The surface to be covered belongs to the beta subunit of nitrile hydratase from Rhizobiaceae. It is mostly helical, with a nonpolar center, charged residues of both signs around it, and a loop at one edge. The binder is a nanobody, which reaches it mainly through three variable loops, CDR1 to CDR3. Every structure and outcome below is computed, not measured, and experiments may disagree with these model predictions. Numbering runs sequentially along each chain shown, so it does not follow antibody schemes.

Target sequence: MNTANLQLEGLIMAVAAISDTLVAKGVVTHQEIAAALGQAERAVDRDNDHELSDSNRAATLFPIRVLLLANEAAQRGKTFTFSDYAELVGKLT

Starting nanobody: QVQLVETGGGLVQPGGSLRLSCTASGFDIEYYLMTWYRQAPGKQRELVAVISYGGSFKNYTDSVRGRFTISRDNTKNMVYLQMNSLKPEDTAVYYCNVLFGDSWGQGTQVTVSS

The two are predicted to dock like this:
């Protein structure tokens, strides 16, 4: 894995950690986070009508889907590694 | 009291079809990734399909891809699994849940046999 991929992993997990902190302080709920990420996922999918390749589409959606999984796990009091989320997104995508 | 009630199972011949339904109560499914799992006798429960909040993303385990379709109706708080071209190896108890959920319903039995 090259340096850019490790930096992307770090950024994704930092966003998950910030999101969890905002929920813990009562700024937003897990449901509000899920709604925002779902809107982002749908927005990227609609852009696929502009003829992005399937692999480019999957790569664009990957961080959003990792964050969706992390938010759902956190709502249930669970935390997994980035590798766990990435494997799940890969098998389910 | 969160409840998930699976229905629509039955006995069917190979090549047949069934449509499973999952009725959720006590929470709104629109805020959750919803899943179907199955458990065959003597085996661990395995993930079969997942669907995102609005249905824009669906995925399946390799053994059912092309034959099963997950869908949801958030206004009715329901999730569905359309199962086509059923095979004996699809015989199992089928469960719906939220992704990473720890509470399971009773499931619905699907039996594929001649």
């Amino acid at each position: 894995m090259n340096t850019a991929n490790l930096q992307l992993e770090g950024l994704i997990m930092a966003v998950a950690a910030i999101s969890d902190t905002l929920v813990a302080k009562g700024v937003v709920t897990h449901q509000e986070i899920a709604a925002a990420l779902g809107q982002a996922e749908r927005a990227v999918d609609r852009d696929n009508d502009h003829e992005l390749s399937d692999s480019n589409r999957a790569a664009t959606l990957f961080p959003i889907r990792v964050l969706l999984l992390a938010n759902e796990a956190a709502q249930r009091g669970k935390t997994f590694t980035f590798s766990d989320y990435a494997e799940l997104v890969g098998k389910l995508t | 009291q969160v409840q998930l009630v699976e229905t629509g199972g039955g006995l069917v011949q190979p090549g047949g079809s069934l449509r499973l339904s999952c009725t959720a109560s006590g929470f709104d499914i629109e805020y959750y990734l919803m899943t179907w799992y199955r458990q065959a006798p003597g085996k661990q429960r395995e993930l079969v399909a997942v669907i995102s909040y609005g249905g824009s993303f669906k995925n399946y385990t390799d053994s059912v891809r092309g034959r099963f379709t997950i869908s949801r109706d958030n206004t009715k708080n329901m999730v569905y699994l359309q199962m086509n071209s059923l095979k004996p190896e699809d015989t199992a108890v089928y469960y719906c849940n939220v992704l990473f959920g720890d509470s399971w319903g009773q499931g619905t039995q699907v039996t594929v046999s001649s």

The target's leucines 68, 69, 88 and 92, with Ala34, Ala73 and Phe80, supply the nonpolar surface. Glu41 and Glu72 are acidic; Arg65, Arg76, Lys78 and Lys91 are basic. In the starting model, the binder's Phe100 covers much of the nonpolar center, Asp102 forms a salt bridge with Lys78, and CDR2 reaches Leu92 and Thr93. This design is the first template; each variant is compared with the template of its moment.

## Trial 1: Leu33Phe + Phe57Tyr

The variant with Leu33Phe in CDR1 and Phe57Tyr in CDR2 scores level with the template, which stays. Position 33 keeps its backbone hydrogen bond to the target's Glu72, and the new ring adds contact with Leu68, Leu69 and Glu72. Tyr57 still touches Arg65 but loses Leu92 and Thr93, while Phe100 loses Leu69. The gains and losses plausibly offset each other.

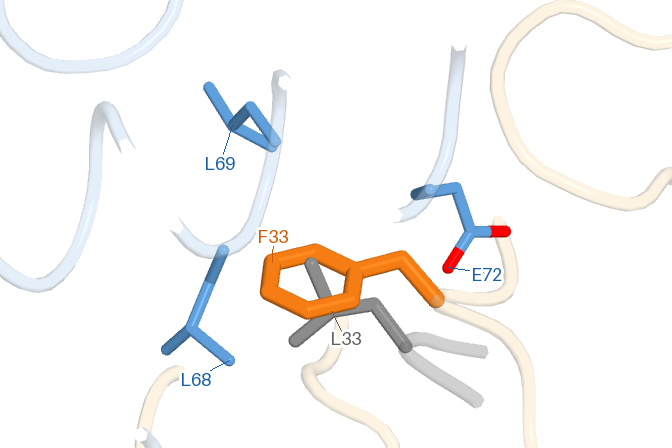
Leu33Phe near the target's Leu68, Leu69 and Glu72, with the old side chain gray, the new one orange and target residues blue. The close-ups each come from a single predicted structure, whose polar contacts are dashed; the text follows the consensus of the predictions, so the two can differ.

## Trial 2: Gly101Asn

With Gly101Asn in CDR3, the variant and the template score about the same, and the template is kept. Glycine here only grazes the target's Arg76, and asparagine does no more. The mutation adds a polar side chain but no firm new contact, which fits the flat result.

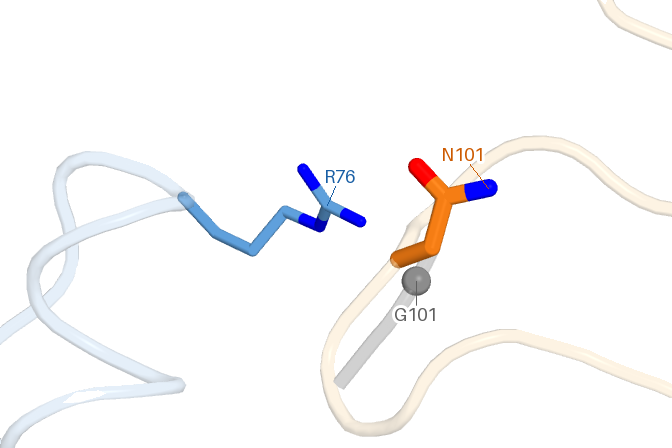
Gly101Asn beside the target's Arg76.

## Trial 3: Tyr53Trp

Tyr53Trp, in CDR2, leaves the score essentially unchanged, so the template stands. Tyr53 rests against the target's Ala34 and Leu68; Trp53 keeps Leu68 and gains a hydrogen bond to Glu72. Tyr31 also picks up Ala34. Against that, Leu47 loses Leu92, Asn59 loses Thr93 and Val98 loses Arg76, so the local gain is probably paid for elsewhere.

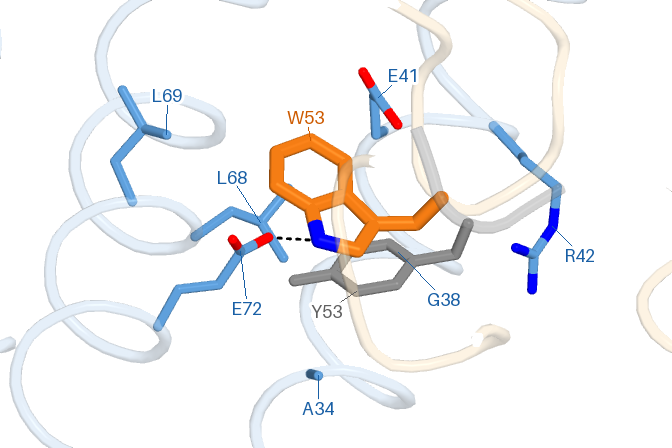
Tyr53Trp among target residues including Ala34, Leu68 and Glu72.

## Trial 4: Tyr53Lys + Phe57Tyr

The variant pairing Tyr53Lys with Phe57Tyr, both in CDR2, scores below the template and is set aside. Tyr53 had touched the target's Ala34 and Leu68, and Phe57 had touched Arg65, Leu92 and Thr93. The model gives no reliable placement for either replacement. Lysine's charge may suit the nonpolar Ala34 and Leu68 poorly, but the two mutations are not separated.

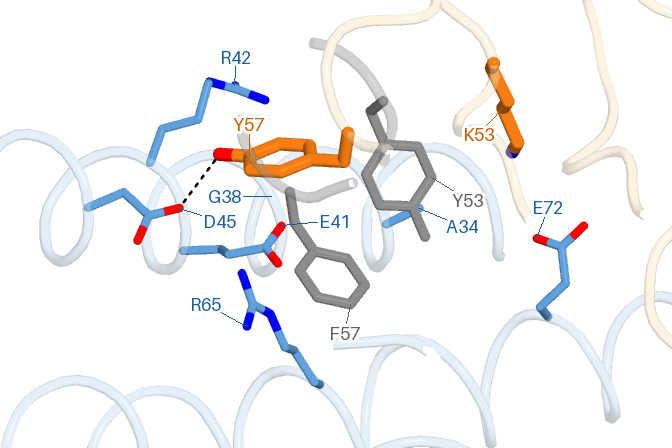
Tyr53Lys and Phe57Tyr near target residues including Ala34, Asp45, Arg65 and Glu72.

## Trial 5: Ser52Asn + Tyr53Leu + Asn59His

Three CDR2 mutations, Ser52Asn, Tyr53Leu and Asn59His, together score above the template, and all three are carried forward. Ser52 only brushes the target's Glu41, whereas Asn52 hydrogen-bonds to it. Leu53 keeps Tyr53's contacts with Ala34 and Leu68. His59 retains a side-chain hydrogen bond to the backbone of Lys91 and touches Lys91 and Leu92, but gives up Asn59's bonds to the backbone of Leu92 and Thr93. Elsewhere, Tyr32 gains a hydrogen bond to the target's Gln31, and Leu47 loses Leu92. The new bond to Glu41 may help, though no single mutation can be credited.

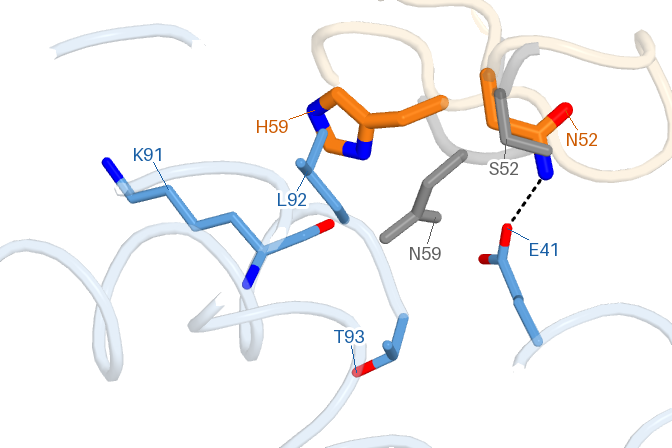
Ser52Asn and Asn59His near the target's Glu41, Lys91, Leu92 and Thr93.

## Trial 6: Leu53Asp

Leu53Asp scores far below the new template, which is retained. Leu53 lies against the target's Ala34 and Leu68, both nonpolar. Aspartate has no dependable position in the model. A likely reason is that a charged side chain is a poor replacement for a nonpolar one beside these residues.

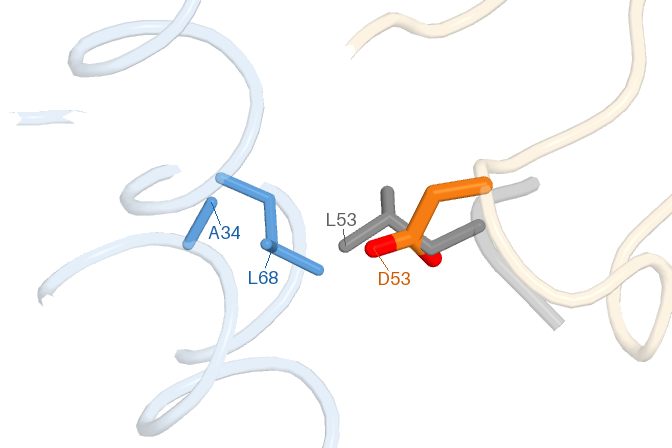
Leu53Asp near the target's Ala34 and Leu68.

## Trial 7: Tyr32Ser + Val98Lys + Asp102Tyr

Combining Tyr32Ser in CDR1 with Val98Lys and Asp102Tyr in CDR3 gives a variant far below the template, so none is kept. Tyr32 had hydrogen-bonded to the target's Gln31 and Gln75 and touched Glu72 and Gln75. Val98 sat lightly near Glu72 and Arg76, and Asp102 near Arg76 and Lys78. None of the replacements is placed with confidence. Removing Asp102's negative charge near two basic residues could be part of the cost, but the trial cannot apportion it.

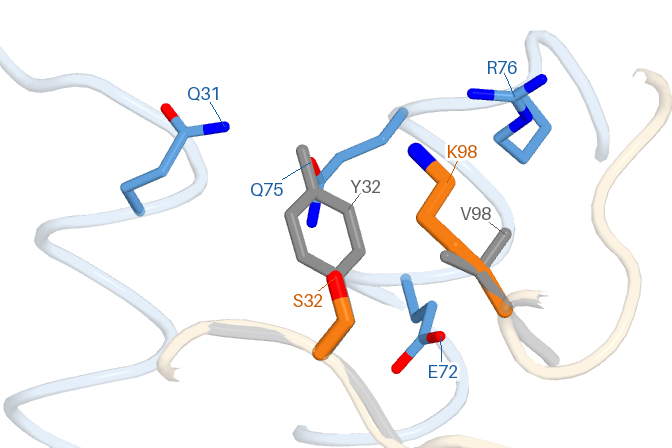
Tyr32Ser and Val98Lys, with the variant laid onto the earlier design's pose, near the target's Gln31, Glu72, Gln75 and Arg76.

## Trial 8: Tyr31Trp

Tyr31Trp, in CDR1, scores below the template and goes no further. Tyr31 touches the target's Gln31 and Ala35. The model does not settle on a position for tryptophan, so there are no new contacts to compare. Its larger side chain may be harder to accommodate here, even though it is also aromatic.

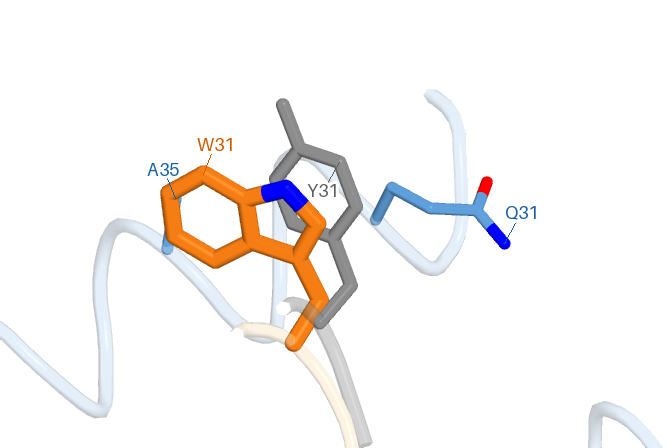
Tyr31Trp near the target's Gln31 and Ala35.

## Trial 9: Tyr31Asp + Phe57Ser

With Tyr31Asp in CDR1 and Phe57Ser in CDR2, the score falls below that of the template, which remains in place. Tyr31 had covered the target's Gln31 and Ala35, while Phe57 had covered Arg65, Leu92 and Thr93. Neither new side chain has a trustworthy pose. Both are smaller and lack a ring, so lost contact area is a reasonable suspicion, with the blame unassigned.

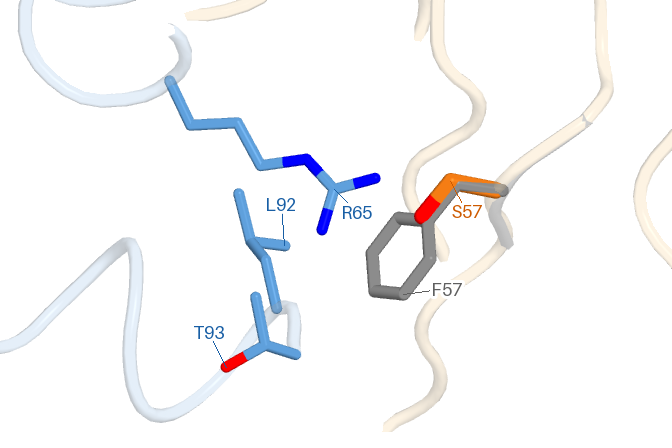
Phe57Ser, with the variant laid onto the earlier design's pose, near the target's Arg65, Leu92 and Thr93.

## Trial 10: Phe57Glu

Phe57Glu scores below the template and is not adopted. The phenylalanine touches the target's Arg65, Leu92 and Thr93; the glutamate cannot be located with confidence. Its negative charge might be expected to suit Arg65, so the known contacts do not explain the loss.

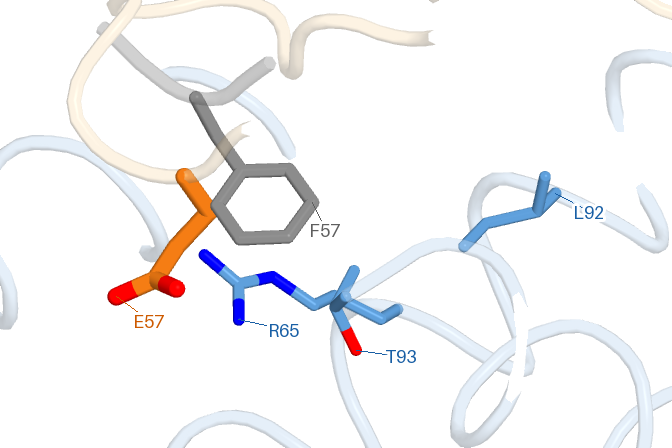
Phe57Glu near the target's Arg65, Leu92 and Thr93.

## Trial 11: Phe57Arg + Gly101Asn

Phe57Arg in CDR2 plus Gly101Asn in CDR3 scores above the template, and both mutations are carried forward. Arg57 forms a salt bridge with the target's Asp45 and still touches Arg65, despite the like charge, but gives up Leu92 and Thr93. Asn101 now hydrogen-bonds to Arg76 and rests against it, where glycine made only slight contact. Val98 also gains contact with Glu72. The salt bridge may outweigh the unfavorable charge near Arg65; the pair is tested only together on this template.

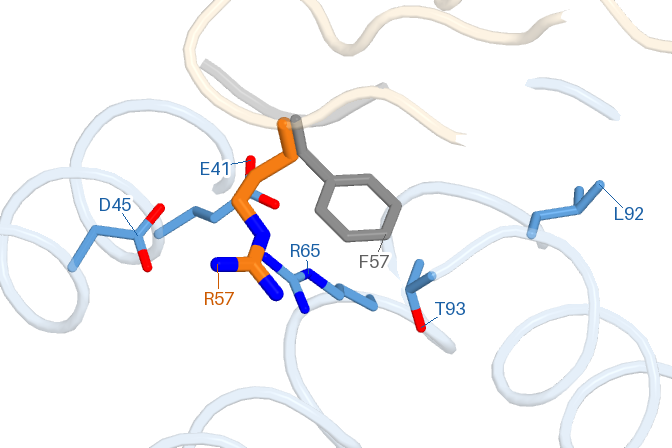
Phe57Arg near the target's Glu41, Asp45, Arg65, Leu92 and Thr93.

## Trial 12: Tyr32His

Tyr32His, a single CDR1 mutation, scores above the template and joins it. Tyr32 had hydrogen-bonded to the target's Gln31 and Gln75 and touched Glu72 and Gln75. His32 instead concentrates on Glu72, with a hydrogen bond and direct contact. Other changes are mixed: Arg57 gains Thr93 but loses its salt bridge with Asp45, and Leu33 loses its backbone hydrogen bond to Glu72. Histidine can carry a positive charge, which may suit the acidic Glu72.

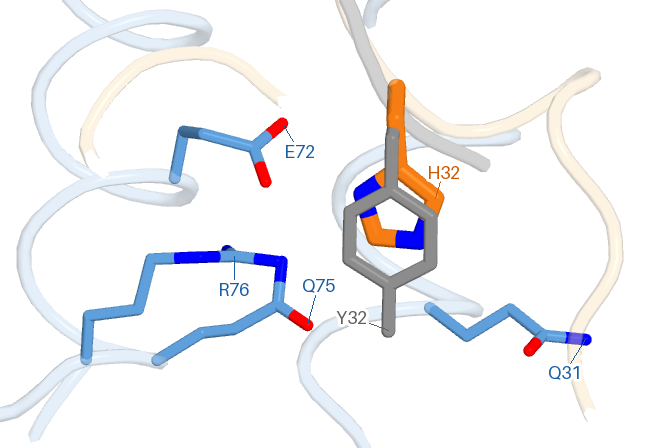
Tyr32His near the target's Gln31, Glu72, Gln75 and Arg76.

## Trial 13: Arg57Trp + His59Tyr + Leu99Glu

The variant with Arg57Trp and His59Tyr in CDR2 and Leu99Glu in CDR3 scores below the template, which is unchanged. Trp57 keeps a side-chain hydrogen bond to the backbone of the target's Leu92 and touches Arg65 and Leu92, but loses Thr93. Tyr59 still touches Lys91 and Leu92 without His59's hydrogen bond to the backbone of Lys91. Position 99 stays only lightly near Leu69, Glu72, Arg76 and Leu88. Leu33 loses Leu69, and Asn101 loses Arg76. The missing bond at position 59 may contribute, but the three effects are not isolated.

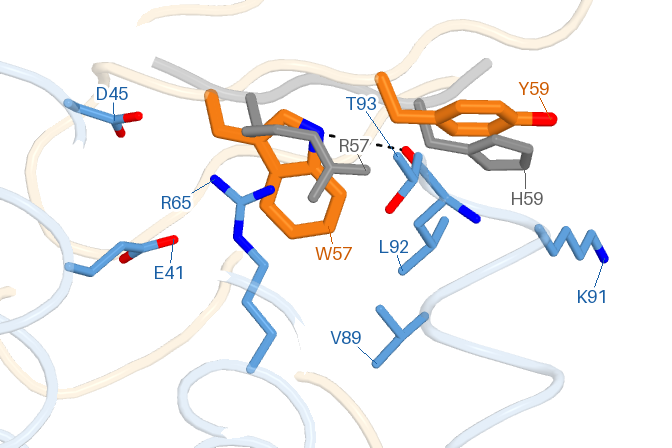
Arg57Trp and His59Tyr near target residues including Arg65, Lys91, Leu92 and Thr93.

## Trial 14: Glu30Lys

Glu30Lys, in CDR1, scores level with the template, and Glu30 stays. Neither side chain has a lasting contact with the target, so even a reversal of charge has little to act on. Elsewhere, Arg57 regains its salt bridge with Asp45 and loses Thr93, with no clear net effect.

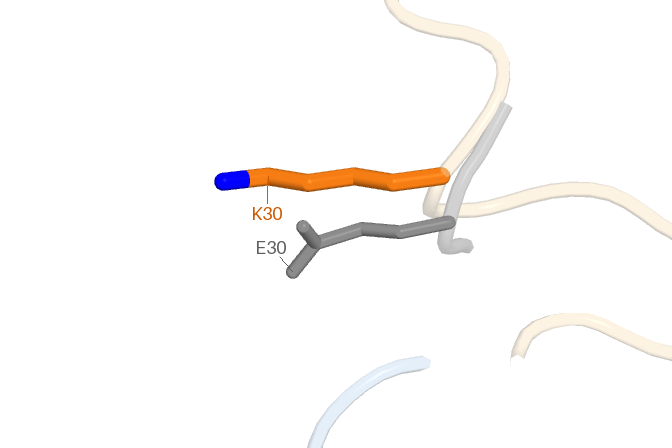
Glu30Lys, with no target residue close enough to be drawn.

## Trial 15: Tyr31Gln

Tyr31Gln scores below the template, so Tyr31 remains. The tyrosine touches the target's Gln31 and Ala35; the binder's new Gln31 touches Ala34 and Ala35 instead. Contact is therefore shifted, not abolished. Loss of the aromatic ring may matter, although the result for Tyr31Trp suggests that a ring alone is not enough.

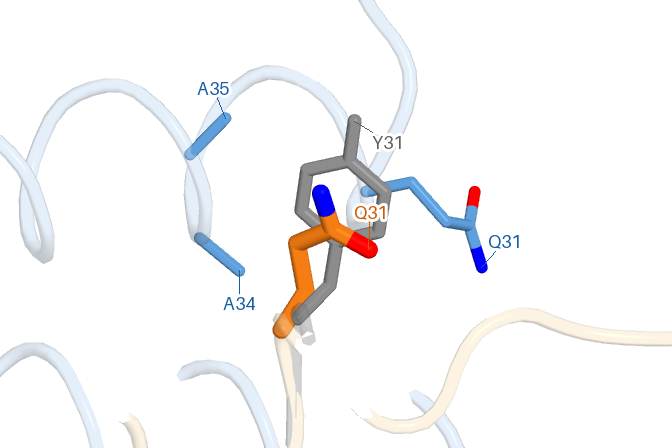
Tyr31Gln near the target's Gln31, Ala34 and Ala35.

## Trial 16: Leu53Lys

Leu53Lys scores far below the template and is dropped. In this template, Leu53 rests against the target's Leu68. The lysine has no dependable placement. As with Leu53Asp, a charge probably fits badly beside a nonpolar residue, and here the charge is positive.

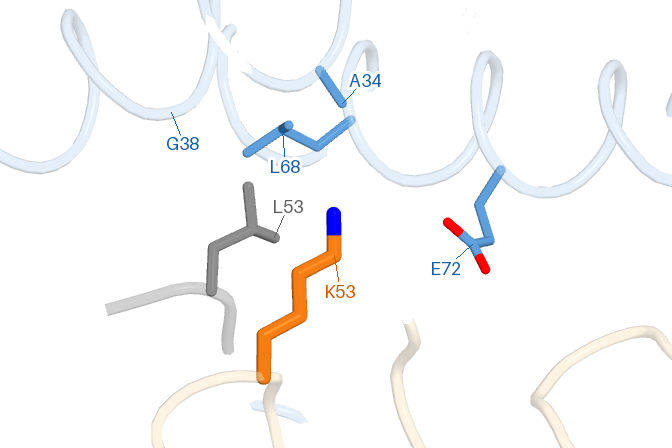
Leu53Lys near the target's Ala34, Gly38, Leu68 and Glu72.

## Trial 17: Leu53Glu + Arg57Lys

Pairing Leu53Glu with Arg57Lys in CDR2 puts the variant far below the template, which holds. Leu53 had touched the target's Leu68. Arg57 had touched Arg65 and Thr93 and hydrogen-bonded to the backbone of Leu92. The model places neither replacement reliably. Glutamate's charge at position 53 is a plausible problem, but the effect of Arg57Lys cannot be read separately.

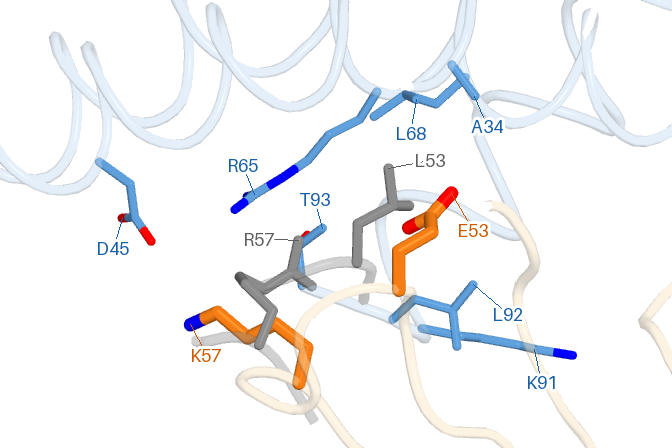
Leu53Glu and Arg57Lys near target residues including Asp45, Arg65, Leu68 and Leu92.

## Trial 18: Asp28Gln + Phe100Arg

Asp28Gln in CDR1 with Phe100Arg in CDR3 scores far below the template, and neither mutation is kept. Asp28 makes only slight contact with the target's Gln31. Phe100 covers Leu69, Glu72, Ala73, Phe80 and Leu88, and its backbone hydrogen-bonds to Lys78. No confident position emerges for either new side chain. Replacing a nonpolar ring with a charge on this largely nonpolar patch is the likelier cause, though the pair is not separated.

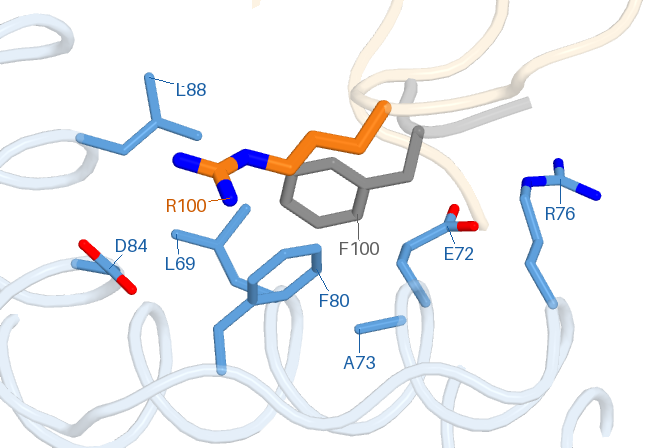
Phe100Arg near target residues including Leu69, Glu72, Ala73, Phe80 and Leu88.

## Trial 19: Leu33Ser

Leu33Ser, in CDR1, scores far above the template and is carried forward. Leu33 had touched only the target's Leu69. Ser33 hydrogen-bonds to Glu72 through both its backbone and its side chain. Arg57 gains a hydrogen bond to the backbone of Val89, Lys58 pairs backbone to backbone with Thr93, and Phe100 adds Arg76. In exchange, Tyr31 loses Ala35, and His32 loses its hydrogen bond and contact with Glu72. A small polar side chain probably suits Glu72 better than a nonpolar leucine.

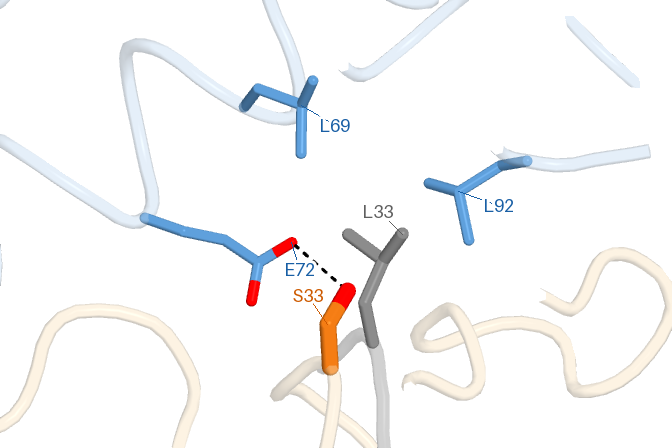
Leu33Ser near the target's Leu69, Glu72 and Leu92.

## The design that results

The overall best is the design from the Leu33Ser trial. It carries Tyr32His, Leu33Ser, Ser52Asn, Tyr53Leu, Phe57Arg, Asn59His and Gly101Asn, and is predicted to bind far better than the starting nanobody.

Final nanobody: QVQLVETGGGLVQPGGSLRLSCTASGFDIEYHSMTWYRQAPGKQRELVAVINLGGSRKHYTDSVRGRFTISRDNTKNMVYLQMNSLKPEDTAVYYCNVLFNDSWGQGTQVTVSS

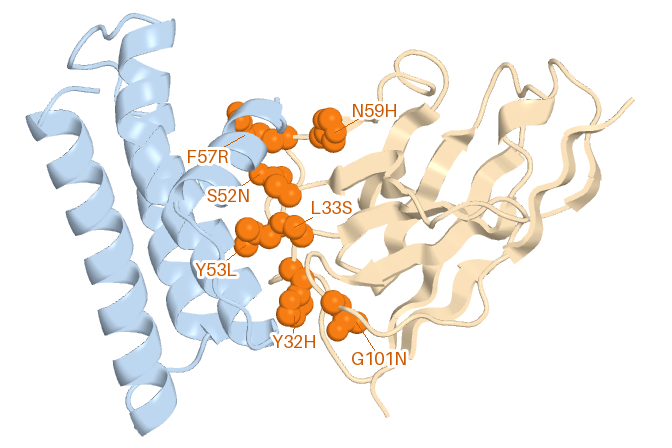
The whole final complex, with the target pale blue, the binder pale orange and the side chains that differ from the start shown as orange spheres.

## What this target wants from a binder

The predictions favor a nonpolar CDR3 center framed by well-placed polar groups. Phe100 covers the target's Ala73, Phe80 and Leu88, and the one variant that puts a charge there fares very badly, although Asp28 changes with it. Asp102 pairs with Lys78 and is best left acidic, a lesson drawn from the contact and one combined trial. Asn101 rests on Arg76; its mutation is neutral alone on the starting design and favorable alongside Phe57Arg.

In CDR1, a small polar residue at position 33 has the clearest support, facing Glu72. Tyrosine is favored at 31, where both single replacements lose. Histidine is favored at 32, although its contact with Glu72 disappears once Ser33 is present.

In CDR2, position 53 should stay uncharged: aspartate and lysine each fail alone. Leucine is present in the best design but makes no close contact in its final model, so its benefit is uncertain. Arginine at 57 reaches Leu92 and Thr93 despite lying near Arg65; glutamate loses there, while the other replacements are tested only in combinations. His59 touches Lys91 and Leu92, and Asn52 arrives in the same favorable group, so their separate values remain unknown.

Position 30 appears free to vary. What to avoid above all is a charge at 53 and, with less certainty, one at 100.